Fitting a nanobody to the helices of a ubiquinol-cytochrome C chaperone

A helical surface that mixes hydrophobic side chains with charged ones poses a double problem: a binder must cover the nonpolar parts closely without burying any charge that lacks a partner. The target here, the ubiquinol-cytochrome C chaperone of Sphingomonas (possibly one domain of it), offers such a surface, with leucines, valines and glycines among several arginines and an aspartate. All structures and binding effects described here, however plausible, are predictions and have not been measured.

Target: MLRFLFRRLTNEPPRGQQLFDAVVGEARQPDWYTAGGVPDTLDGRFAMLATVCALVTVRLDSEADGAVISAALTERFIEAMDAEHRQLGLNDPTLGKRVRKMVGVLSRRVGEWRAVIAADGDWGAAARSSVYRGGDMSDTQLDFTVGRLRDLWSRLVRASGSALMEGRF

Starting nanobody: EVQLVESGGGQVETGGSLRLSCQASGSLSSFLLMAWFRQRPGKEREFVATIFIQLNAITYGSSVKGRFTISRDNAKSTVYLQMNSLKPEDTAVYYCYAITYSEDSWGQGTQVTVSS

The two are predicted to dock like this:
Amino acid sequence: MLRFLFRRLTNEPPRGQQLFDAVVGEARQPDWYTAGGVPDTLDGRFAMLATVCALVTVRLDSEADGAVISAALTERFIEAMDAEHRQLGLNDPTLGKRVRKMVGVLSRRVGEWRAVIAADGDWGAAARSSVYRGGDMSDTQLDFTVGRLRDLWSRLVRASGSALMEGRF
Amino acid sequence: EVQLVESGGGQVETGGSLRLSCQASGSLSSFLLMAWFRQRPGKEREFVATIFIQLNAITYGSSVKGRFTISRDNAKSTVYLQMNSLKPEDTAVYYCYAITYSEDSWGQGTQVTVSS
Repeated sequence: MLRFLFRRLTNEPPRGQQLFDAVVGEARQPDWYTAGGVPDTLDGRFAMLATVCALVTVRLDSEADGAVISAALTERFIEAMDAEHRQLGLNDPTLGKRVRKMVGVLSRRVGEWRAVIAADGDWGAAARSSVYRGGDMSDTQLDFTVGRLRDLWSRLVRASGSALMEGRF
Repeated sequence: EVQLVESGGGQVETGGSLRLSCQASGSLSSFLLMAWFRQRPGKEREFVATIFIQLNAITYGSSVKGRFTISRDNAKSTVYLQMNSLKPEDTAVYYCYAITYSEDSWGQGTQVTVSS
């Protein structure tokens, strides 16, 4: 049983909630869906959320307690993406399939963006894969999205670890 | 098909230490997570620790936090569980569990016995 996914016994926000709320806020910015041309559908919003969450996860690589915070962020992402909103446990015969779906979406993006950022590689290819999921976009839309993703990364790097945890970036 | 082989179990006195190993049959780059679970006598299987491979994310069950440490060695395709300050209630069969992009798998388990 992945116990950390279902602990809701206190009045305080779950760990990582302020950071995840900021991730959601960034992913909901209208410009992604207008100038960027991301489809304003459930699937497009999901892809954008996963992409922003992945960049934050990569940023946490440089924090001393980043592994713990990344786990909390992953838990919040799984909660937000699980359409059934049911408890995950060993008794769930679909546990592996559900974890593969939700964690796989994030893991593929984190791996790709980590590599692209480290090498200053092809941000356009990564954006096509992560944001548009191989769908259509114009060159102008792609350029906007790449530019905004670079700006987001710059803000994440400039944020102190403590500001980041409070959702300020 | 993913194969998981646990080792390192055995008998130890209260306060002692053991290190469990779980060797996977492929590159850890194909894994989403590897985890340790345990089943104490007469109890349901319970979560011990997880490492999310690509996310560099680690979490622990509350009963082992601060005493157990999960780690990995990518070159050996192996995940470890360092168990310190062992208690009789840590006596259990410890299972390695892995989820890849295509399947999930359980190890056969290794017995840990902590004597008073």

Numbering runs sequentially along each chain and follows no antibody scheme. At the start, CDR2 lies against the target's helices, while CDR1 and CDR3 reach the area around target R100. Each step mutates the nanobody and is compared with the reference, the best design so far.

The first step, L32->R + T59->I, is strongly disfavored by the calculation. Binder L32 in CDR1 rests against target R100 and G104, while T59 in CDR2 only grazes A71. The variant has no reliable pose to inspect, but an arginine beside target R100 could bring repulsion.

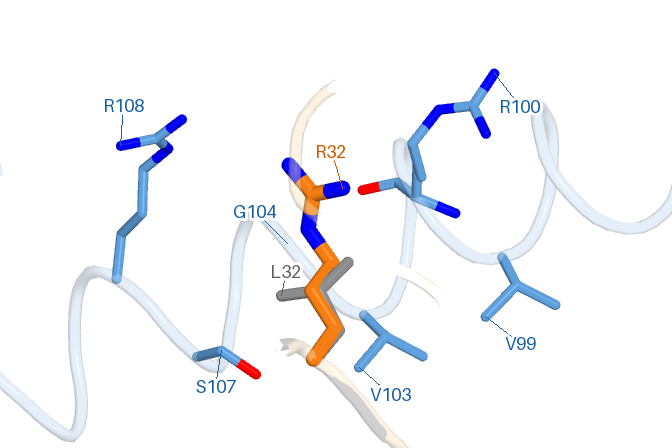
L32->R on the reference pose near target R100 and G104, with the old side chain gray, the new one orange and target residues blue. Dashes in these pictures mark polar contacts in a single prediction; the discussion ignores those that don't recur across predictions.

F52->K + N56->D, both in CDR2, is far inferior by the score. In the reference, F52 covers target V103 and N56 hydrogen-bonds to target D61. No dependable pose emerges, and either mutation is suspect: lysine puts charge against a hydrophobic residue, and aspartate faces another acid.

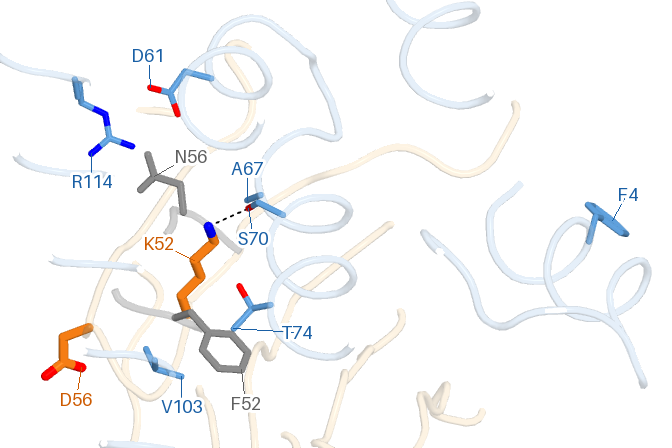
F52->K + N56->D, with target V103, T74 and D61.

F31->Y + N56->R is favored by the calculation and becomes the reference. Position 31 in CDR1 makes no lasting target contact with either ring. R56 replaces the hydrogen bond to target D61 with a salt bridge and also lies along target R114, despite their like charges. The salt bridge is the likelier source of the gain, though the two mutations are not separated.

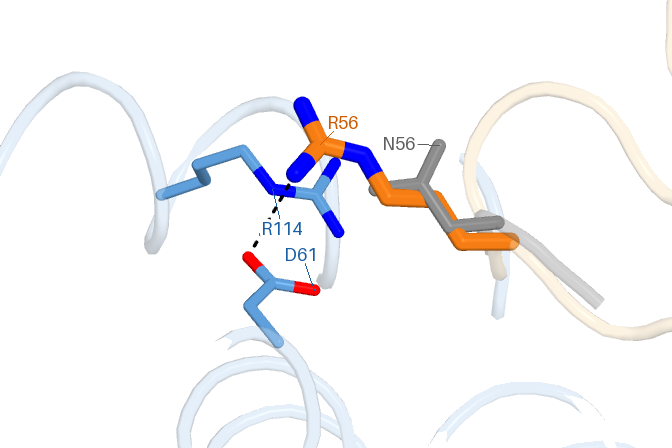
N56->R, with target D61 and R114.

The calculation heavily disfavors L33->N + R56->V. Binder L33 in CDR1 has no steady contact with the target, so any effect there may be on the nanobody's own structure. Valine cannot reproduce the salt bridge from R56 to target D61, and the variant finds no convincing placement.

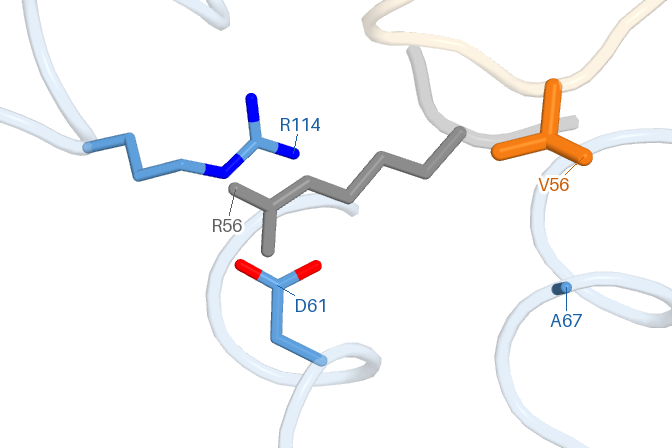
R56->V, with target D61, A67 and R114.

L32->F + F52->Y proves much inferior by the score. F32 keeps the leucine's contacts with target R100, V103 and G104 and adds S107, while Y52 adds target T74 to V103. Framework K65 also comes near target R15, a like charge. The contacts do not clearly explain so large a loss, but they show that touching more residues need not mean fitting better.

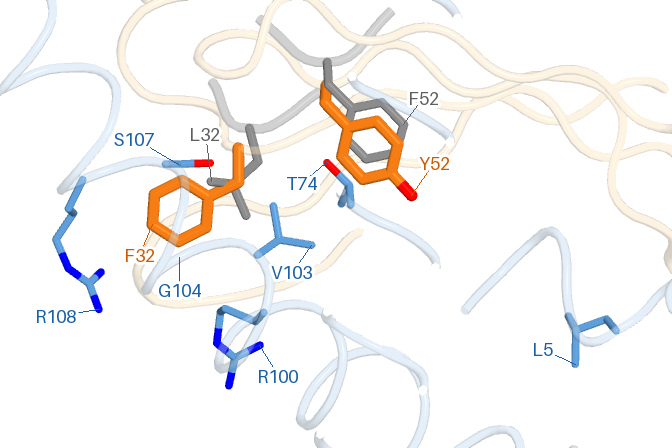
L32->F + F52->Y, with target T74, R100, V103, G104 and S107.

R56->N + T59->F is disfavored by the calculation. The restored asparagine only brushes target D61, and the salt bridge is gone. F59 reaches target L9, A71 and E75, but binder I58 loses its backbone hydrogen bond to target A67. The ring's new contacts apparently fail to repay the two lost polar interactions.

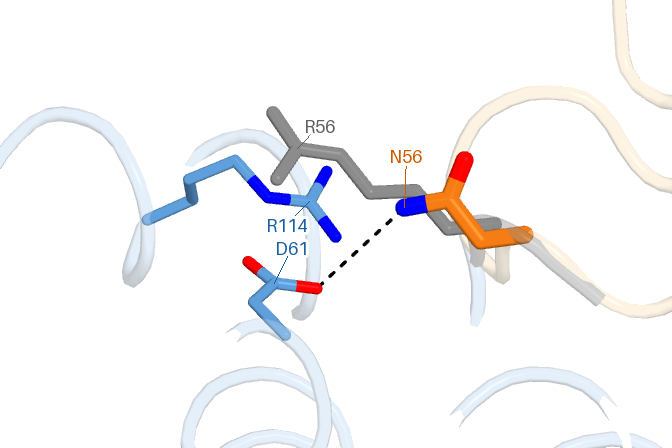
R56->N, with target D61 and R114.

With T50->M + D104->K, the design is far inferior by the score. T50 in CDR2 scarcely meets target F4, whereas binder D104 in CDR3 forms a salt bridge with target R100. The variant's pose is uncertain. Reversing that charge could turn attraction into repulsion, and the larger methionine may also contribute.

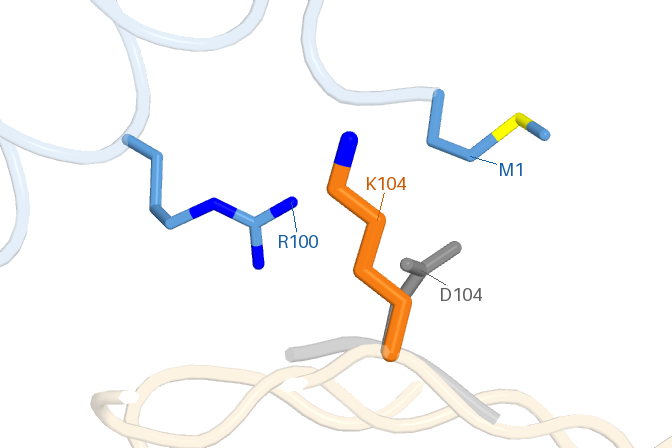
D104->K on the reference pose, with target M1 and R100.

Y97->R + Y101->R, both in CDR3, is sharply disfavored by the calculation. Y97 contacts target M1, and Y101 lies over target G104 and R108. No trustworthy pose results, plausibly because two packing rings give way to positive charges, one beside a target arginine.

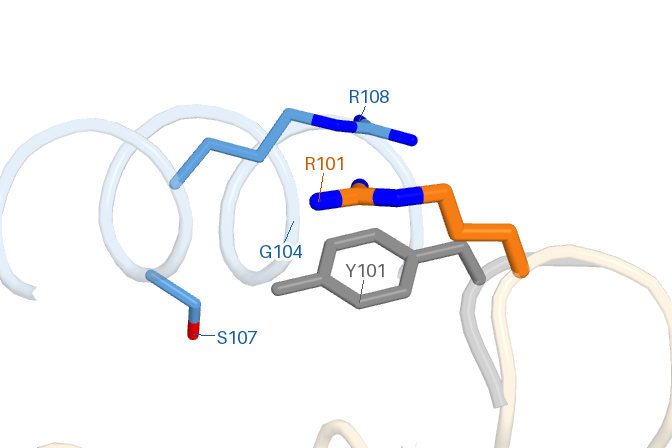
Y101->R on the reference pose, with target G104, S107 and R108.

By the score, L32->F + D104->S is greatly inferior, and its placement is unresolved. Serine gives up the salt bridge to target R100, while phenylalanine again enlarges the side chain facing target V103 and G104. Both variants containing F32 fare badly, which suggests limited room, although each carries a second mutation.

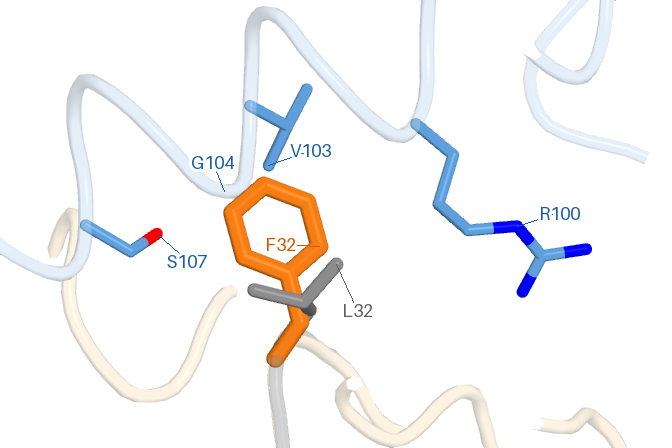
L32->F on the reference pose, with target R100, V103, G104 and S107.

Q54->I + I99->M is superior by the score and is carried forward as the reference. Position 54 in CDR2 still contacts target S107 and keeps its backbone hydrogen bond to R114, which needs no glutamine side chain. Position 99 in CDR3 still leans on target R100. The unchanged contacts leave the gain unexplained; isoleucine may be easier to bury, or flexible methionine may follow the arginine's hydrocarbon stem better.

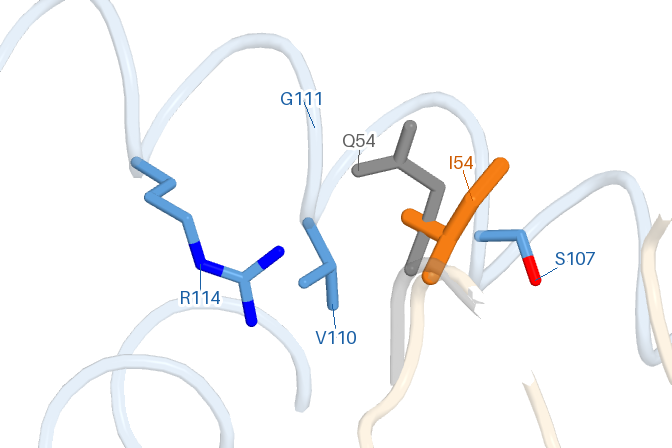
Q54->I, with target S107, V110, G111 and R114.

F52->Y + S102->E is essentially neutral in the calculation, so the reference stays. Either ring at 52 contacts target T74 and V103, and position 102 in CDR3 remains at the fringe of target R100, with no salt bridge from the glutamate. Tyrosine thus seems tolerated, pointing toward F32 as the cause of the earlier L32->F + F52->Y loss, though the reference has since changed.

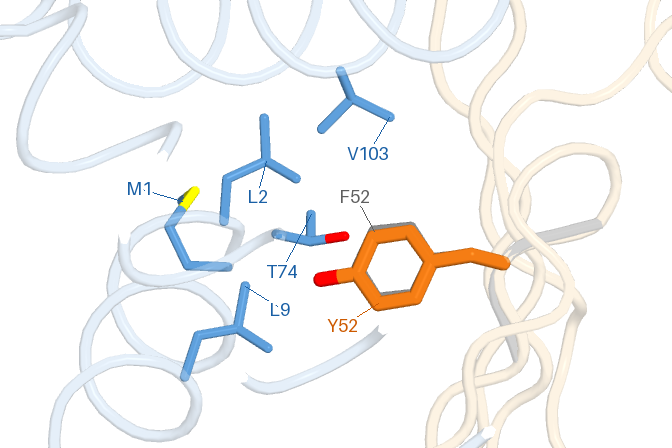
F52->Y, with target T74 and V103.

I54->L + L55->R is strongly disfavored by the calculation. Binder L55 in CDR2 nestles among target T74, L106, S107 and V110. The variant yields no credible pose. Forcing a charge into this largely nonpolar pocket seems more damaging than exchanging isomers at 54, beside target S107.

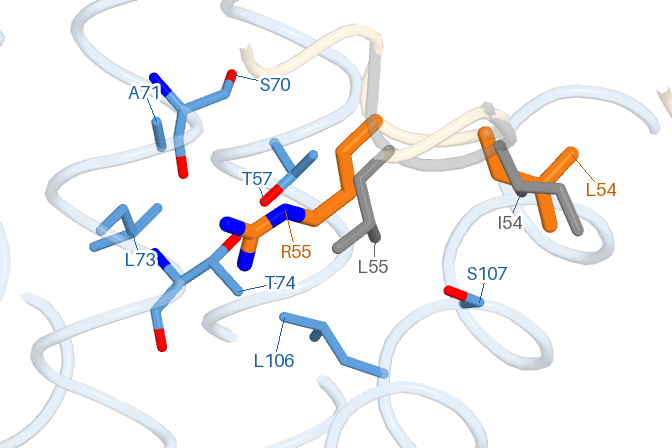
I54->L + L55->R on the reference pose, with target T74, L106 and S107.

The score marks R56->T + D104->L as far inferior, and no clear pose is found. In this reference, binder D104 only skims target R100, while R56 still pairs with target D61. Losing that pair is the more evident cost, although leucine also removes a negative charge near a basic surface.

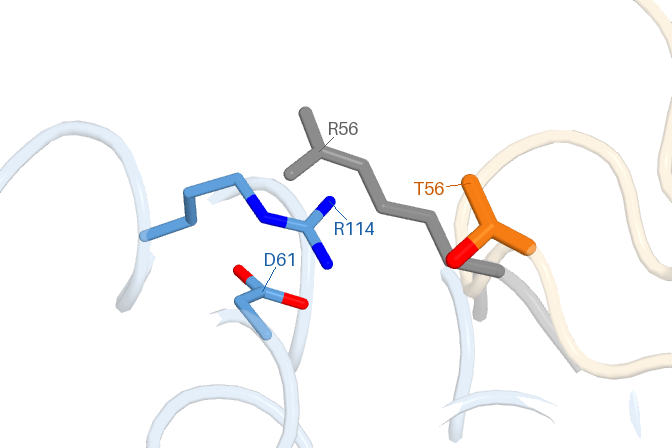
R56->T on the reference pose, with target D61 and R114.

R56->Y + A57->S is heavily disfavored by the calculation. Tyrosine still touches target D61 and R114 but forms no salt bridge. S57 in CDR2 keeps the alanine's contacts with target S70 and A71, and framework F37 gains one with target M1. Filling the space at 56 seems no substitute for charge, though the added hydroxyl at 57 could also hurt.

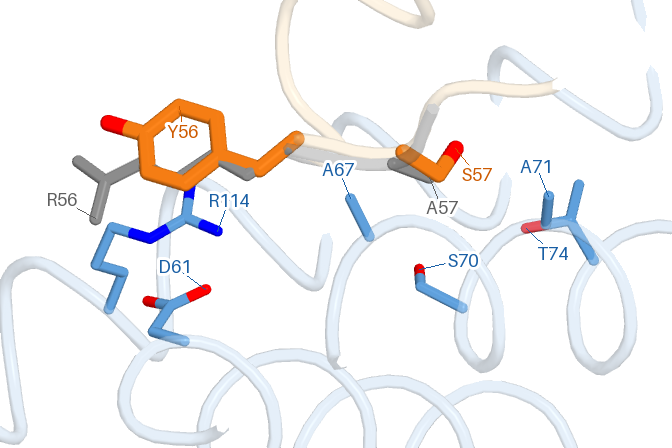
R56->Y + A57->S, with target D61, S70, A71 and R114.

I54->Y + S102->Y comes out inferior by the score. Y54 retains the contact with target S107 and the backbone bond to R114, and Y102, like serine, hardly reaches target R100. Neither ring gains a partner, and the contacts give no clear reason for the decline.

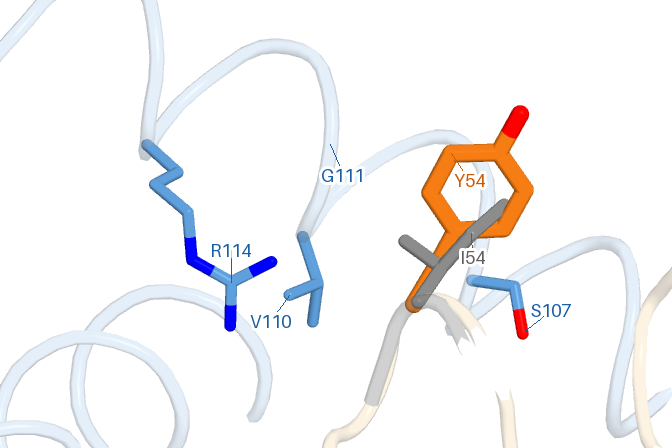
I54->Y, with target S107, V110, G111 and R114.

The best design overall carries F31->Y + Q54->I + N56->R + I99->M. It is far superior to the start by the score, and its interface is predicted with confidence.

Final nanobody: EVQLVESGGGQVETGGSLRLSCQASGSLSSYLLMAWFRQRPGKEREFVATIFIILRAITYGSSVKGRFTISRDNAKSTVYLQMNSLKPEDTAVYYCYAMTYSEDSWGQGTQVTVSS

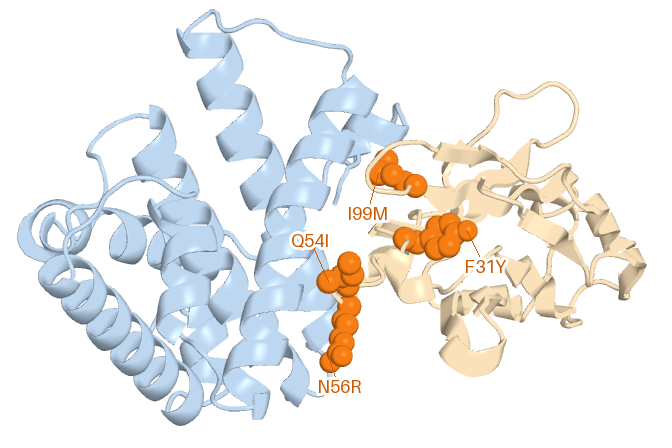
The final complex, with the target pale blue, the binder pale orange and side chains that differ from the start as orange spheres.

Against this target, the predictions favor an interface carried mainly by CDR2. They favor an aromatic ring at binder 52 over target T74 and V103, isoleucine at 54 beside S107, leucine at 55 against L106 and V110, and arginine at 56 paired with D61. A small alanine at 57 fits against target S70 and A71, and backbone hydrogen bonds run from binder 54 to target R114 and from binder 58 to target A67. Around this core, the preferred design has leucine at 32 and tyrosine at 101 over target G104, and methionine at 99 along target R100.

Because mutations come in pairs, these individual preferences remain inferences. The predictions argue against positive charge at binder 32, 52, 55 or in CDR3, extra bulk at 32, and giving up R56 or the acidic D104. They favor nonpolar cover for the helices, with a positive charge placed where the target supplies an acid to meet it.